The target is a LexA repressor DNA-binding domain-containing protein from an unclassified Acidovorax.

Target sequence: MKTRKQRPLTSRQQQVLAFMREFFLDNDQIPPIHAIQEKFEFASINAATSHVMALARKGFIEKNLVGKWKFARGQKEGAC

Starting antibody Fv, with the heavy chain (HC) and light chain (LC) each numbered sequentially: VH: QVQLVQSGAELKKPGASVKLSCKASGYDFEDYGFSWVKQATGQGLEWIGEIYPYLGTTYYNEKFKGRATLTADKSTSTAYMELRSLRSEDSAVYFCARLDPEDDVYIWGTGTTVTVSS VL: DIQMTQSPSSLSASVGDRVTITCKASDHIKGYLAWYQQKPGQAPRLLISGATKLETGVPSRFSGSGTGKDYTLTISSLQPEDFATYYCQQLYSLPGTFGGGTKVEIK

The two are predicted to dock like this:
Amino acid sequence: MKTRKQRPLTSRQQQVLAFMREFFLDNDQIPPIHAIQEKFEFASINAATSHVMALARKGFIEKNLVGKWKFARGQKEGAC
Amino acid sequence: QVQLVQSGAELKKPGASVKLSCKASGYDFEDYGFSWVKQATGQGLEWIGEIYPYLGTTYYNEKFKGRATLTADKSTSTAYMELRSLRSEDSAVYFCARLDPEDDVYIWGTGTTVTVSS
Amino acid sequence: DIQMTQSPSSLSASVGDRVTITCKASDHIKGYLAWYQQKPGQAPRLLISGATKLETGVPSRFSGSGTGKDYTLTISSLQPEDFATYYCQQLYSLPGTFGGGTKVEIK
């Protein structure tokens, strides 16, 4: 099974992930796409969605059994 | 530099299917969504749908739902759009487009002309 | 799906004229709207994102405005190279729908 750690997160991807963790701590939920779009002033929902997909590919989030995003194991809060 | 290279022109009869390709280069293919846009001669732009290649997640314009199928092949970095049950009004140029989320700049393919005639 | 109604469908104007094109969304899109220019035989060119943000390399005679459901593209002094068709696209929700287009013809 191939490990998918091909590239480190970009600076913007790190910021999105940090926002997702902060939002989760405050709300017990992963932020909706529009919250990410507004927080980072992306010009389109497509840009916000692309950042979320990049985080998933790099192993930080994954789909749960009902198709909603959750943090991958050990990623809910920043690993130190 | 990112480029989107689209497949060549297609001549089809009514009722046939066509599968168009959009090959991307120069980046992590799975990180970006791909949009497909139709433009019939002398007509406006019409969004067909979008695919996010990592999970194969798709969104469709209701007008094309049931006839259009978007797929992606990550091993070849290629997005595909299949349109079934072709009609003469499907004659158009079909563009693929990708938003670069870092720069908020759309990258457009060169377009593929599909001609549907009896 | 959010529908975009663009008007006028076409117009003729002289060099130097002020041109105004409008798009109305069927639901609130909170300023998530792009404007494109397209010349014959070419792919669309992004002019404005976020309703008002002028893209790099786009002349300052282009400007965008609007809120809620109603958005406007303005060309303050039409130039010969501005002969094209213009489209809006809402980018608030998927699917990102386009307006019907406005063909600008130079007299």
């Amino acid at each position: 099974m191939k490990t998918r750690k091909q590239r480190p997160l970009t600076s913007r991807q790190q910021q999105v992930l940090a926002f997702m963790r902060e939002f989760f701590l405050d709300n017990d939920q992963i932020p909706p796409i529009h919250a990410i779009q507004e927080k980072f002033e992306f010009a389109s929902i497509n840009a916000a969605t692309s950042h979320v997909m990049a985080l998933a590919r790099k192993g930080f989030i994954e789909k749960n059994l009902v198709g909603k995003w959750k943090f991958a194991r050990g990623q809910k809060e920043g690993a130190c | 530099q990112v480029q989107l290279v689209q497949s060549g022109a297609e001549l089809k009869k009514p009722g046939a299917s066509v599968k168009l390709s959009c090959k991307a280069s120069g980046y992590d293919f799975e990180d970006y969504g791909f949009s497909w846009v139709k433009q019939a001669t002398g007509q406006g732009l019409e969004w067909i749908g979008e695919i996010y290649p990592y999970l194969g997640t798709t969104y469709y314009n209701e007008k094309f739902k049931g006839r259009a199928t978007l797929t992606a092949d990550k091993s070849t970095s290629t997005a595909y759009m299949e349109l079934r049950s072709l009609r003469s009004e499907d004659s158009a140029v079909y563009f693929c487009a990708r938003l670069d989320p870092e720069d908020d700049v759309y990258i457009w393919g060169t377009g593929t002309t599909v001609t549907v005639s009896s | 799906d959010i529908q975009m109604t663009q008007s006028p469908s076409s117009l003729s104007a002289s060099v130097g004229d002020r041109v105004t094109i409008t798009c109305k969304a069927s639901d609130h899109i909170k300023g998530y709207l792009a404007w494109y220019q397209q010349k014959p035989g070419q792919a669309p060119r992004l002019l404005i994102s976020g309703a008002t943000k002028l893209e790099t390399g786009v002349p300052s005679r282009f400007s965008g405005s609007g809120t809620g459901k109603d958005y406007t593209l303005t060309i303050s002094s039409l130039q010969p190279e501005d002969f094209a068709t213009y489209y809006c696209q809402q980018l608030y929700s998927l699917p990102g729908t386009f307006g019907g287009g406005t063909k600008v013809e130079i007299k």

All structures and effects on binding here are a prediction model's estimates, presumably sensible but never measured.

The first variant carries HC P101D in CDR-H3. The starting design has no reliable placement on the target, so the contacts of Pro101 are unknown. Computed binding goes down. The variant's placement is also uncertain, leaving no contacts to explain the cost of trading a rigid ring for a negative charge.

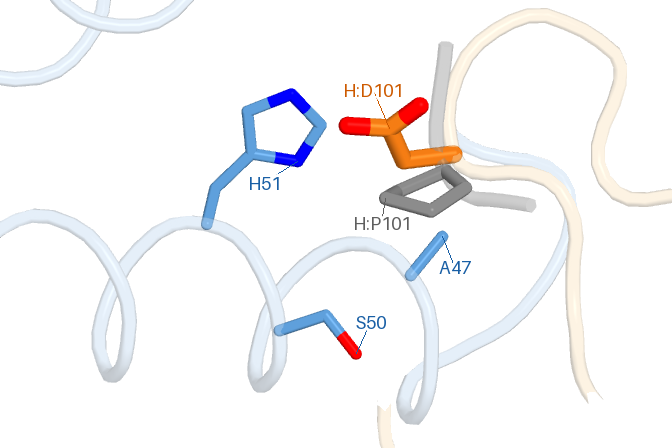
HC P101D, with the old side chain in gray, the new one in orange, and target Ala47, Ser50 and His51 in blue. These views use one predicted model apiece and draw its polar contacts as dashes; the text follows the consensus of the predictions, so the two can differ.

HC P101K is paired with LC G50A in CDR-L2, and neither original residue has known partners. The pair is predicted to be tolerated without benefit, so the starting design remains the current lead. HC Lys101 only grazes target Ala47 and LC Ala50 makes no consistent contact, which may be why little changes.

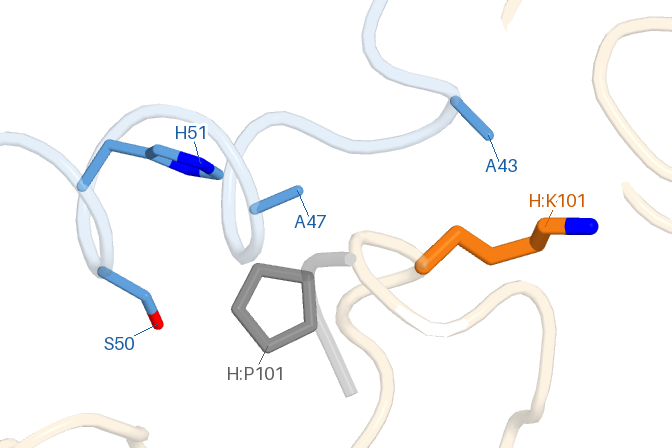
HC P101K with target Ala43, Ala47, Ser50 and His51.

LC L91I alters a CDR-L3 leucine whose contacts cannot be assigned. The substitution is predicted to be damaging and is dropped. Isoleucine branches closer to the backbone and could strain the loop, but the complex is too uncertain to support an explanation.

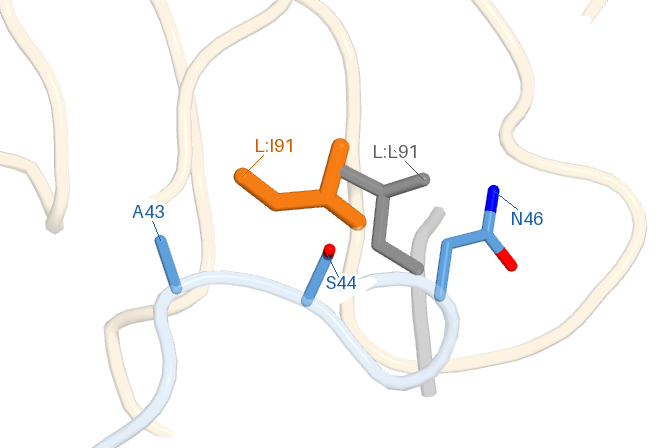
LC L91I with target Ala43, Ser44 and Asn46.

In CDR-H1, HC E30M replaces a glutamate of unknown role with an uncharged, flexible side chain. Computed binding stays level, and Glu30 is retained. The antibody still has no well-defined position on the target.

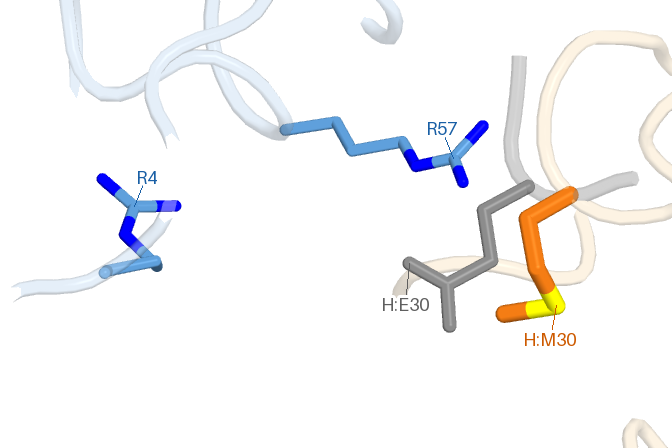
HC E30M with target Arg4 and Arg57.

LC L94S puts a small polar residue in place of a CDR-L3 leucine, again without assignable contacts. The predicted effect is neutral, and the substitution is not kept. The docking remains unsettled, with no sign that the hydroxyl finds a partner.

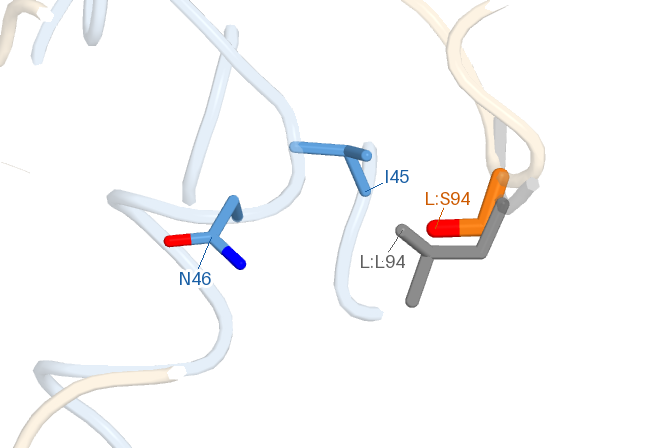
LC L94S with target Ile45 and Asn46.

HC Y52F removes the hydroxyl from a CDR-H2 tyrosine whose partners are undefined in the current lead. It is predicted to be tolerated, with no gain, and Tyr52 stays. The phenylalanine ring lies against target Asn46, Thr49 and Met53, but this packing is apparently not enough to improve the starting design.

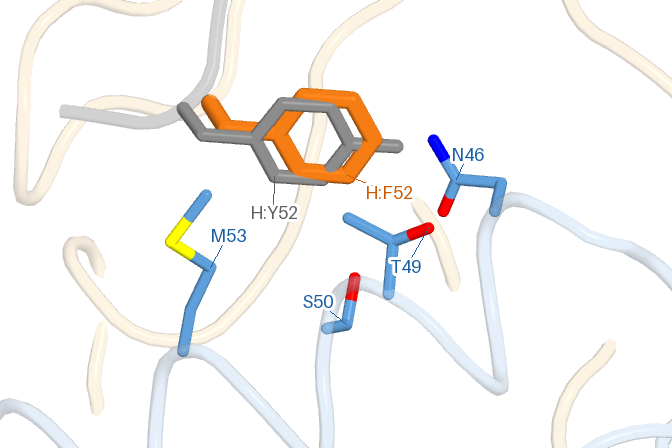
HC Y52F with target Asn46, Thr49, Ser50 and Met53.

LC Y32K exchanges a CDR-L1 tyrosine, also without defined contacts, for a long, positively charged side chain. Computed binding goes up, and this variant becomes the current lead. Lys32 rests against target Gln37 and Ala43 and hydrogen-bonds to the backbone of target Phe42. Here a target helix gives way to a loop, where exposed carbonyls and the nearby acidic Glu38 and Glu41 plausibly suit an amine better than a bulky ring.

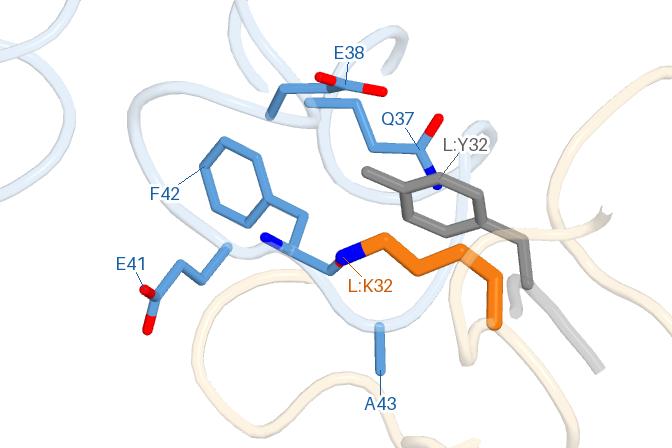
LC Y32K with target Gln37, Glu38, Glu41, Phe42 and Ala43.

In the same loop, LC K30R replaces a lysine that forms a salt bridge with target Glu38. Predicted binding is about the same, so Lys30 stays. Arginine makes the same bridge, suggesting that the charge matters more than the shape of the group carrying it.

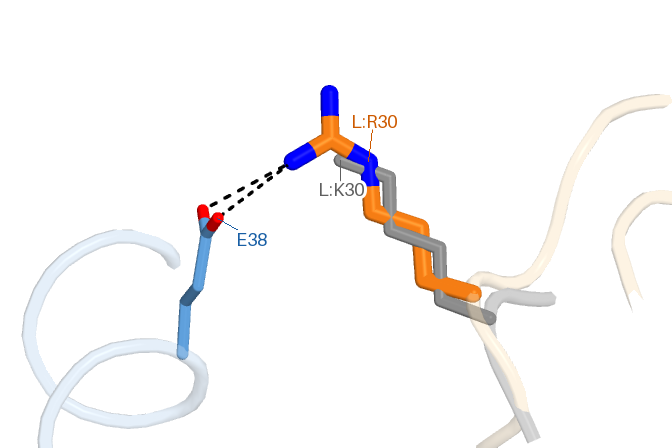
LC K30R with target Glu38.

LC S93R enlarges a CDR-L3 serine that only brushes target His34 and Ile45. Computed binding falls, and the variant is set aside. The antibody no longer docks in a dependable way. Arginine may be too large for this spot, though there are no contacts to confirm it.

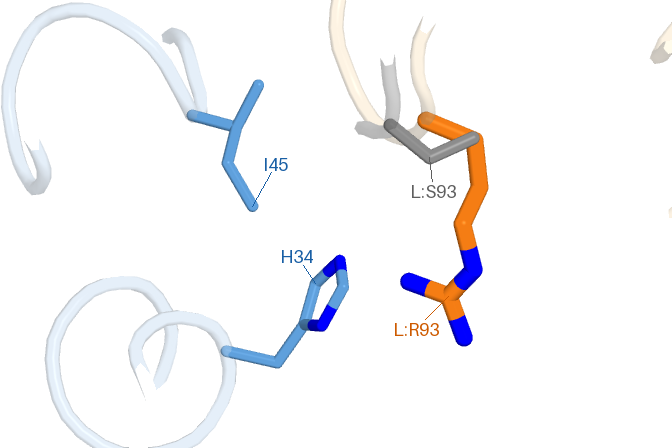
LC S93R with target His34 and Ile45.

The next variant combines HC T57V in CDR-H2 with LC L94N in CDR-L3. HC Thr57 lies against target Met53, and LC Leu94 against target Ile45. Together the substitutions are predicted to be advantageous, and both enter the current lead.

HC Val57 keeps the Met53 contact, while LC Asn94 gives up Ile45 for a hydrogen bond to target Asn46. Elsewhere, HC Tyr59 gains packing with target Met53, and HC Asp104 meets target Phe42 but loses its hydrogen bond to target Ser44. HC Glu30 and HC Tyr106 stop packing against target Arg57 and Asn46, respectively. Valine probably offers methionine a more hydrophobic neighbor, and one amide can pair well with another, but neither substitution can be credited alone.

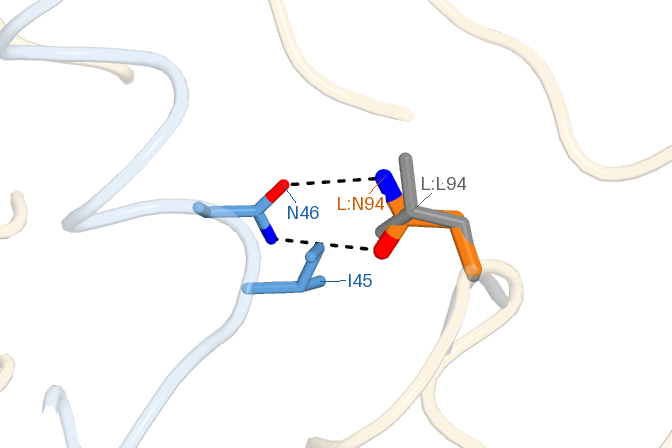
LC L94N with target Ile45 and Asn46.

LC S93Y places an aromatic ring where serine lightly touches target His34 and Ile45. Computed binding drops sharply, and Ser93 is kept. Tyr93 leans on His34, and HC Tyr52 gains a hydrogen bond to target Asn46. However, HC Asp28 loses its salt bridge to target Arg7, and HC Tyr59 leaves target Thr49 and Met53. Taken with the arginine result, this suggests that bulk here shifts the target at the expense of distant HC contacts.

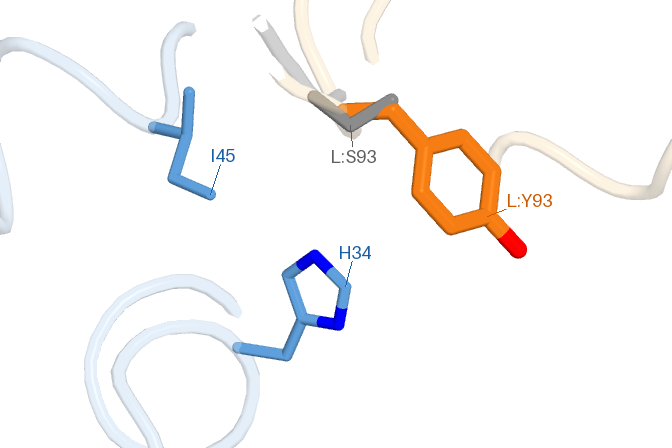
LC S93Y with target His34 and Ile45.

HC D28P removes the CDR-H1 aspartate that pairs with target Arg7. The change is predicted to be tolerated but no better, and it is not carried forward. Proline still touches Arg7, and HC Glu102 gains a hydrogen bond to target Thr10, which together may offset the lost salt bridge.

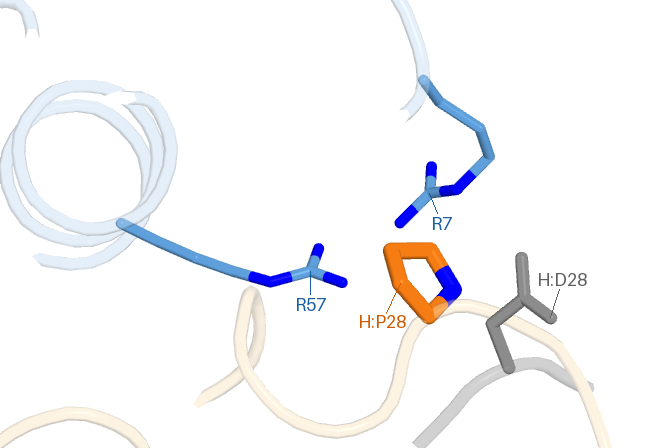
HC D28P with target Arg7 and Arg57.

HC Y52N puts a short amide in place of the tyrosine, which now hydrogen-bonds to the backbone of target Asn46 and covers target Thr49, Ser50 and Met53. The substitution is predicted to be severely damaging and is rejected. The complex loses its defined arrangement, probably because asparagine cannot span successive turns of the target helix as a ring does.

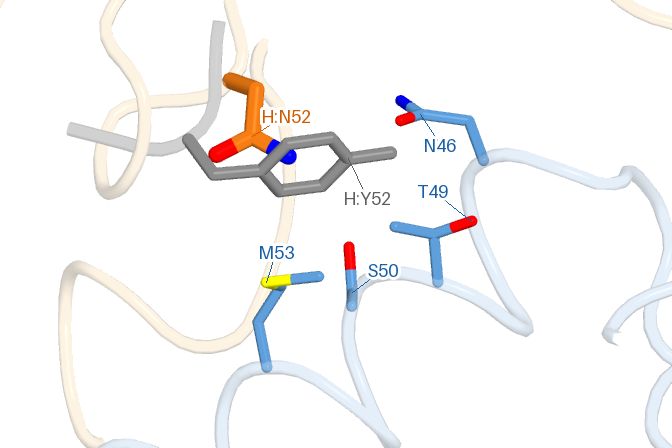
HC Y52N with target Asn46, Thr49, Ser50 and Met53.

In CDR-H3, HC Y106T shortens a residue that hydrogen-bonds to target Asn46. Computed binding hardly moves, and Tyr106 stays. Threonine has no lasting contact, and Asn46 also loses its packing with HC Glu50 and its backbone bond to HC Tyr52. Meanwhile HC Asp28 switches its salt bridge from target Arg7 to Arg57, HC Glu30 meets Arg57 too, and HC Leu55 reaches target Trp69. The gains and losses seem to cancel.

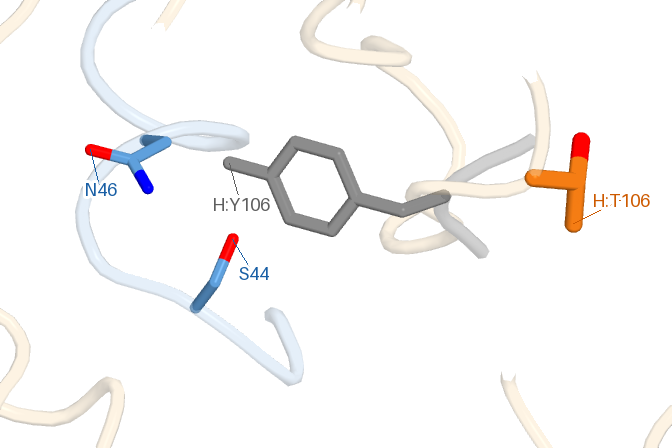
HC Y106T with target Ser44 and Asn46.

HC G33S adds a small side chain to a CDR-H1 glycine that just reaches target Ser50. Computed binding rises, making this the current lead. Ser33 itself only skims target Asn46 and Ser50. Nearby, HC Glu30 gains contact with target Arg57, and HC Asp31 with target Ala54. HC Tyr52 moves its hydrogen bond from the backbone of Asn46 to the side chain and leaves Ser50, while HC Tyr59 leaves target Thr49. The benefit is likely indirect, perhaps from a less flexible loop.

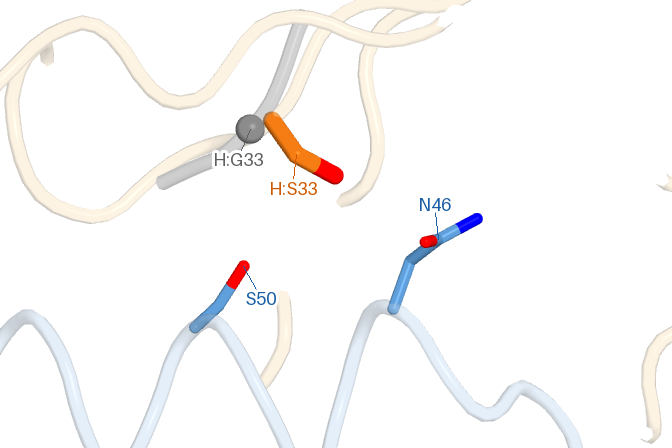
HC G33S with target Asn46 and Ser50.

HC Y52F is tried again in this background, where Tyr52 hydrogen-bonds to target Asn46 and sits against Asn46, Thr49 and Met53. It is predicted to be advantageous and joins the current lead. Phe52 gives up the hydrogen bond but keeps the packing and extends it to target Ser50. The ring therefore seems to be the useful part, and it may settle better without a hydroxyl. Since the same substitution is neutral in the starting design, its value apparently depends on the surrounding interface.

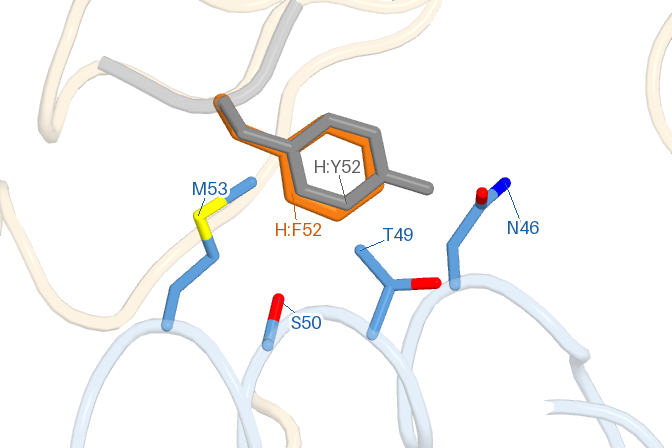
HC Y52F with target Asn46, Thr49, Ser50 and Met53.

HC L99P replaces a CDR-H3 leucine nestled against target Asn46 and Ala47. Computed binding goes down, so Leu99 is retained. Proline makes no stable contact, HC Pro101 leaves target Ser50, and HC Glu102 loses its hydrogen bond and packing with target Thr10. HC Tyr32 gains contact with target Ser50 and His51, and the backbone of HC Ser33 bonds to Ser50, but these do not appear to compensate. Proline likely both removes a hydrophobic contact and reshapes the loop.

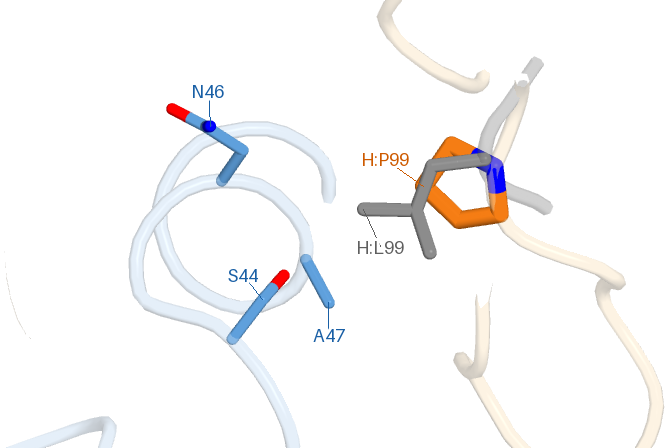
HC L99P with target Ser44, Asn46 and Ala47.

HC D103L in CDR-H3 is combined with LC K30R. HC Asp103 has no regular target partner, while LC Lys30 pairs with target Glu38. Predicted binding is essentially unchanged, and neither substitution is kept. HC Leu103 also finds no partner and LC Arg30 preserves the salt bridge, so the target probably meets much the same surface.

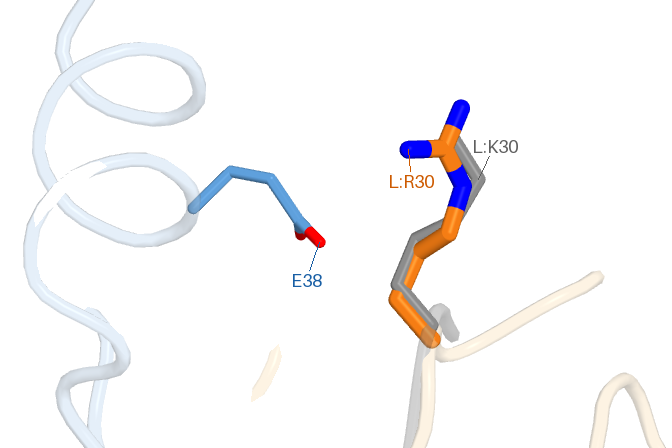
LC K30R with target Glu38.

The best design overall carries HC G33S, Y52F and T57V with LC Y32K and L94N. Its computed binding is far better than that of the starting design, and its interface is predicted with confidence.

Final sequence: VH: QVQLVQSGAELKKPGASVKLSCKASGYDFEDYSFSWVKQATGQGLEWIGEIFPYLGVTYYNEKFKGRATLTADKSTSTAYMELRSLRSEDSAVYFCARLDPEDDVYIWGTGTTVTVSS VL: DIQMTQSPSSLSASVGDRVTITCKASDHIKGKLAWYQQKPGQAPRLLISGATKLETGVPSRFSGSGTGKDYTLTISSLQPEDFATYYCQQLYSNPGTFGGGTKVEIK

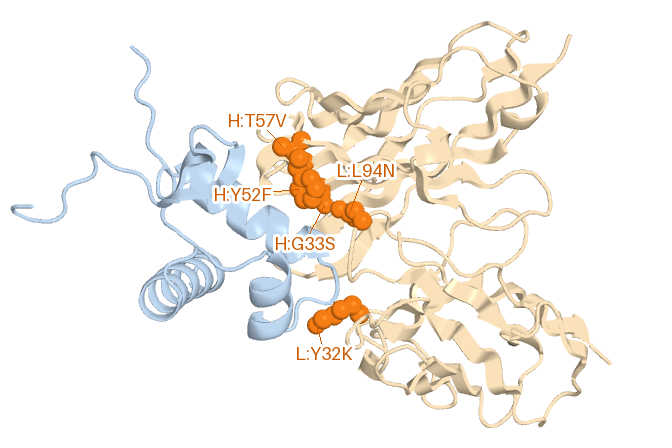
The whole final complex, with the target in pale blue, the binder in pale orange, and side chains that differ from the start as orange spheres.

The predictions favor a binder that covers the target helix from Ile45 to Arg57 with nonpolar side chains. HC position 52 needs an aromatic ring, preferably phenylalanine once the surrounding contacts are in place. HC Leu99 and Pro101 cover target Asn46, Ala47 and Ser50, while HC Tyr54 and Val57 gather around target Met53. Target Asn46 also takes hydrogen bonds from LC Asn94 and HC Tyr106, although that tyrosine is replaceable, and Asn94 is supported only jointly with HC Val57.

Around this core, the predictions favor polar and charged partners. Lysine at LC position 32 reaches the backbone of target Phe42, HC Asp104 bonds to the backbone of target Ala43 and Ser44, and HC Glu102 bonds to target Thr10 and His51. Either lysine or arginine at LC position 30 serves target Glu38. HC Asp31 and Asp28 pair with target Arg57 and Arg7, though the Arg7 bridge appears dispensable. Serine is favored over glycine at HC position 33 and over larger residues at LC position 93, beside the backbone hydrogen bonds that LC Leu91 and Tyr92 make to the target.

The predictions argue most strongly against asparagine at HC position 52 and tyrosine at LC position 93. They also disfavor arginine at LC position 93, proline at HC position 99 and, in the uncertain starting complex, aspartate at HC position 101 and isoleucine at LC position 91.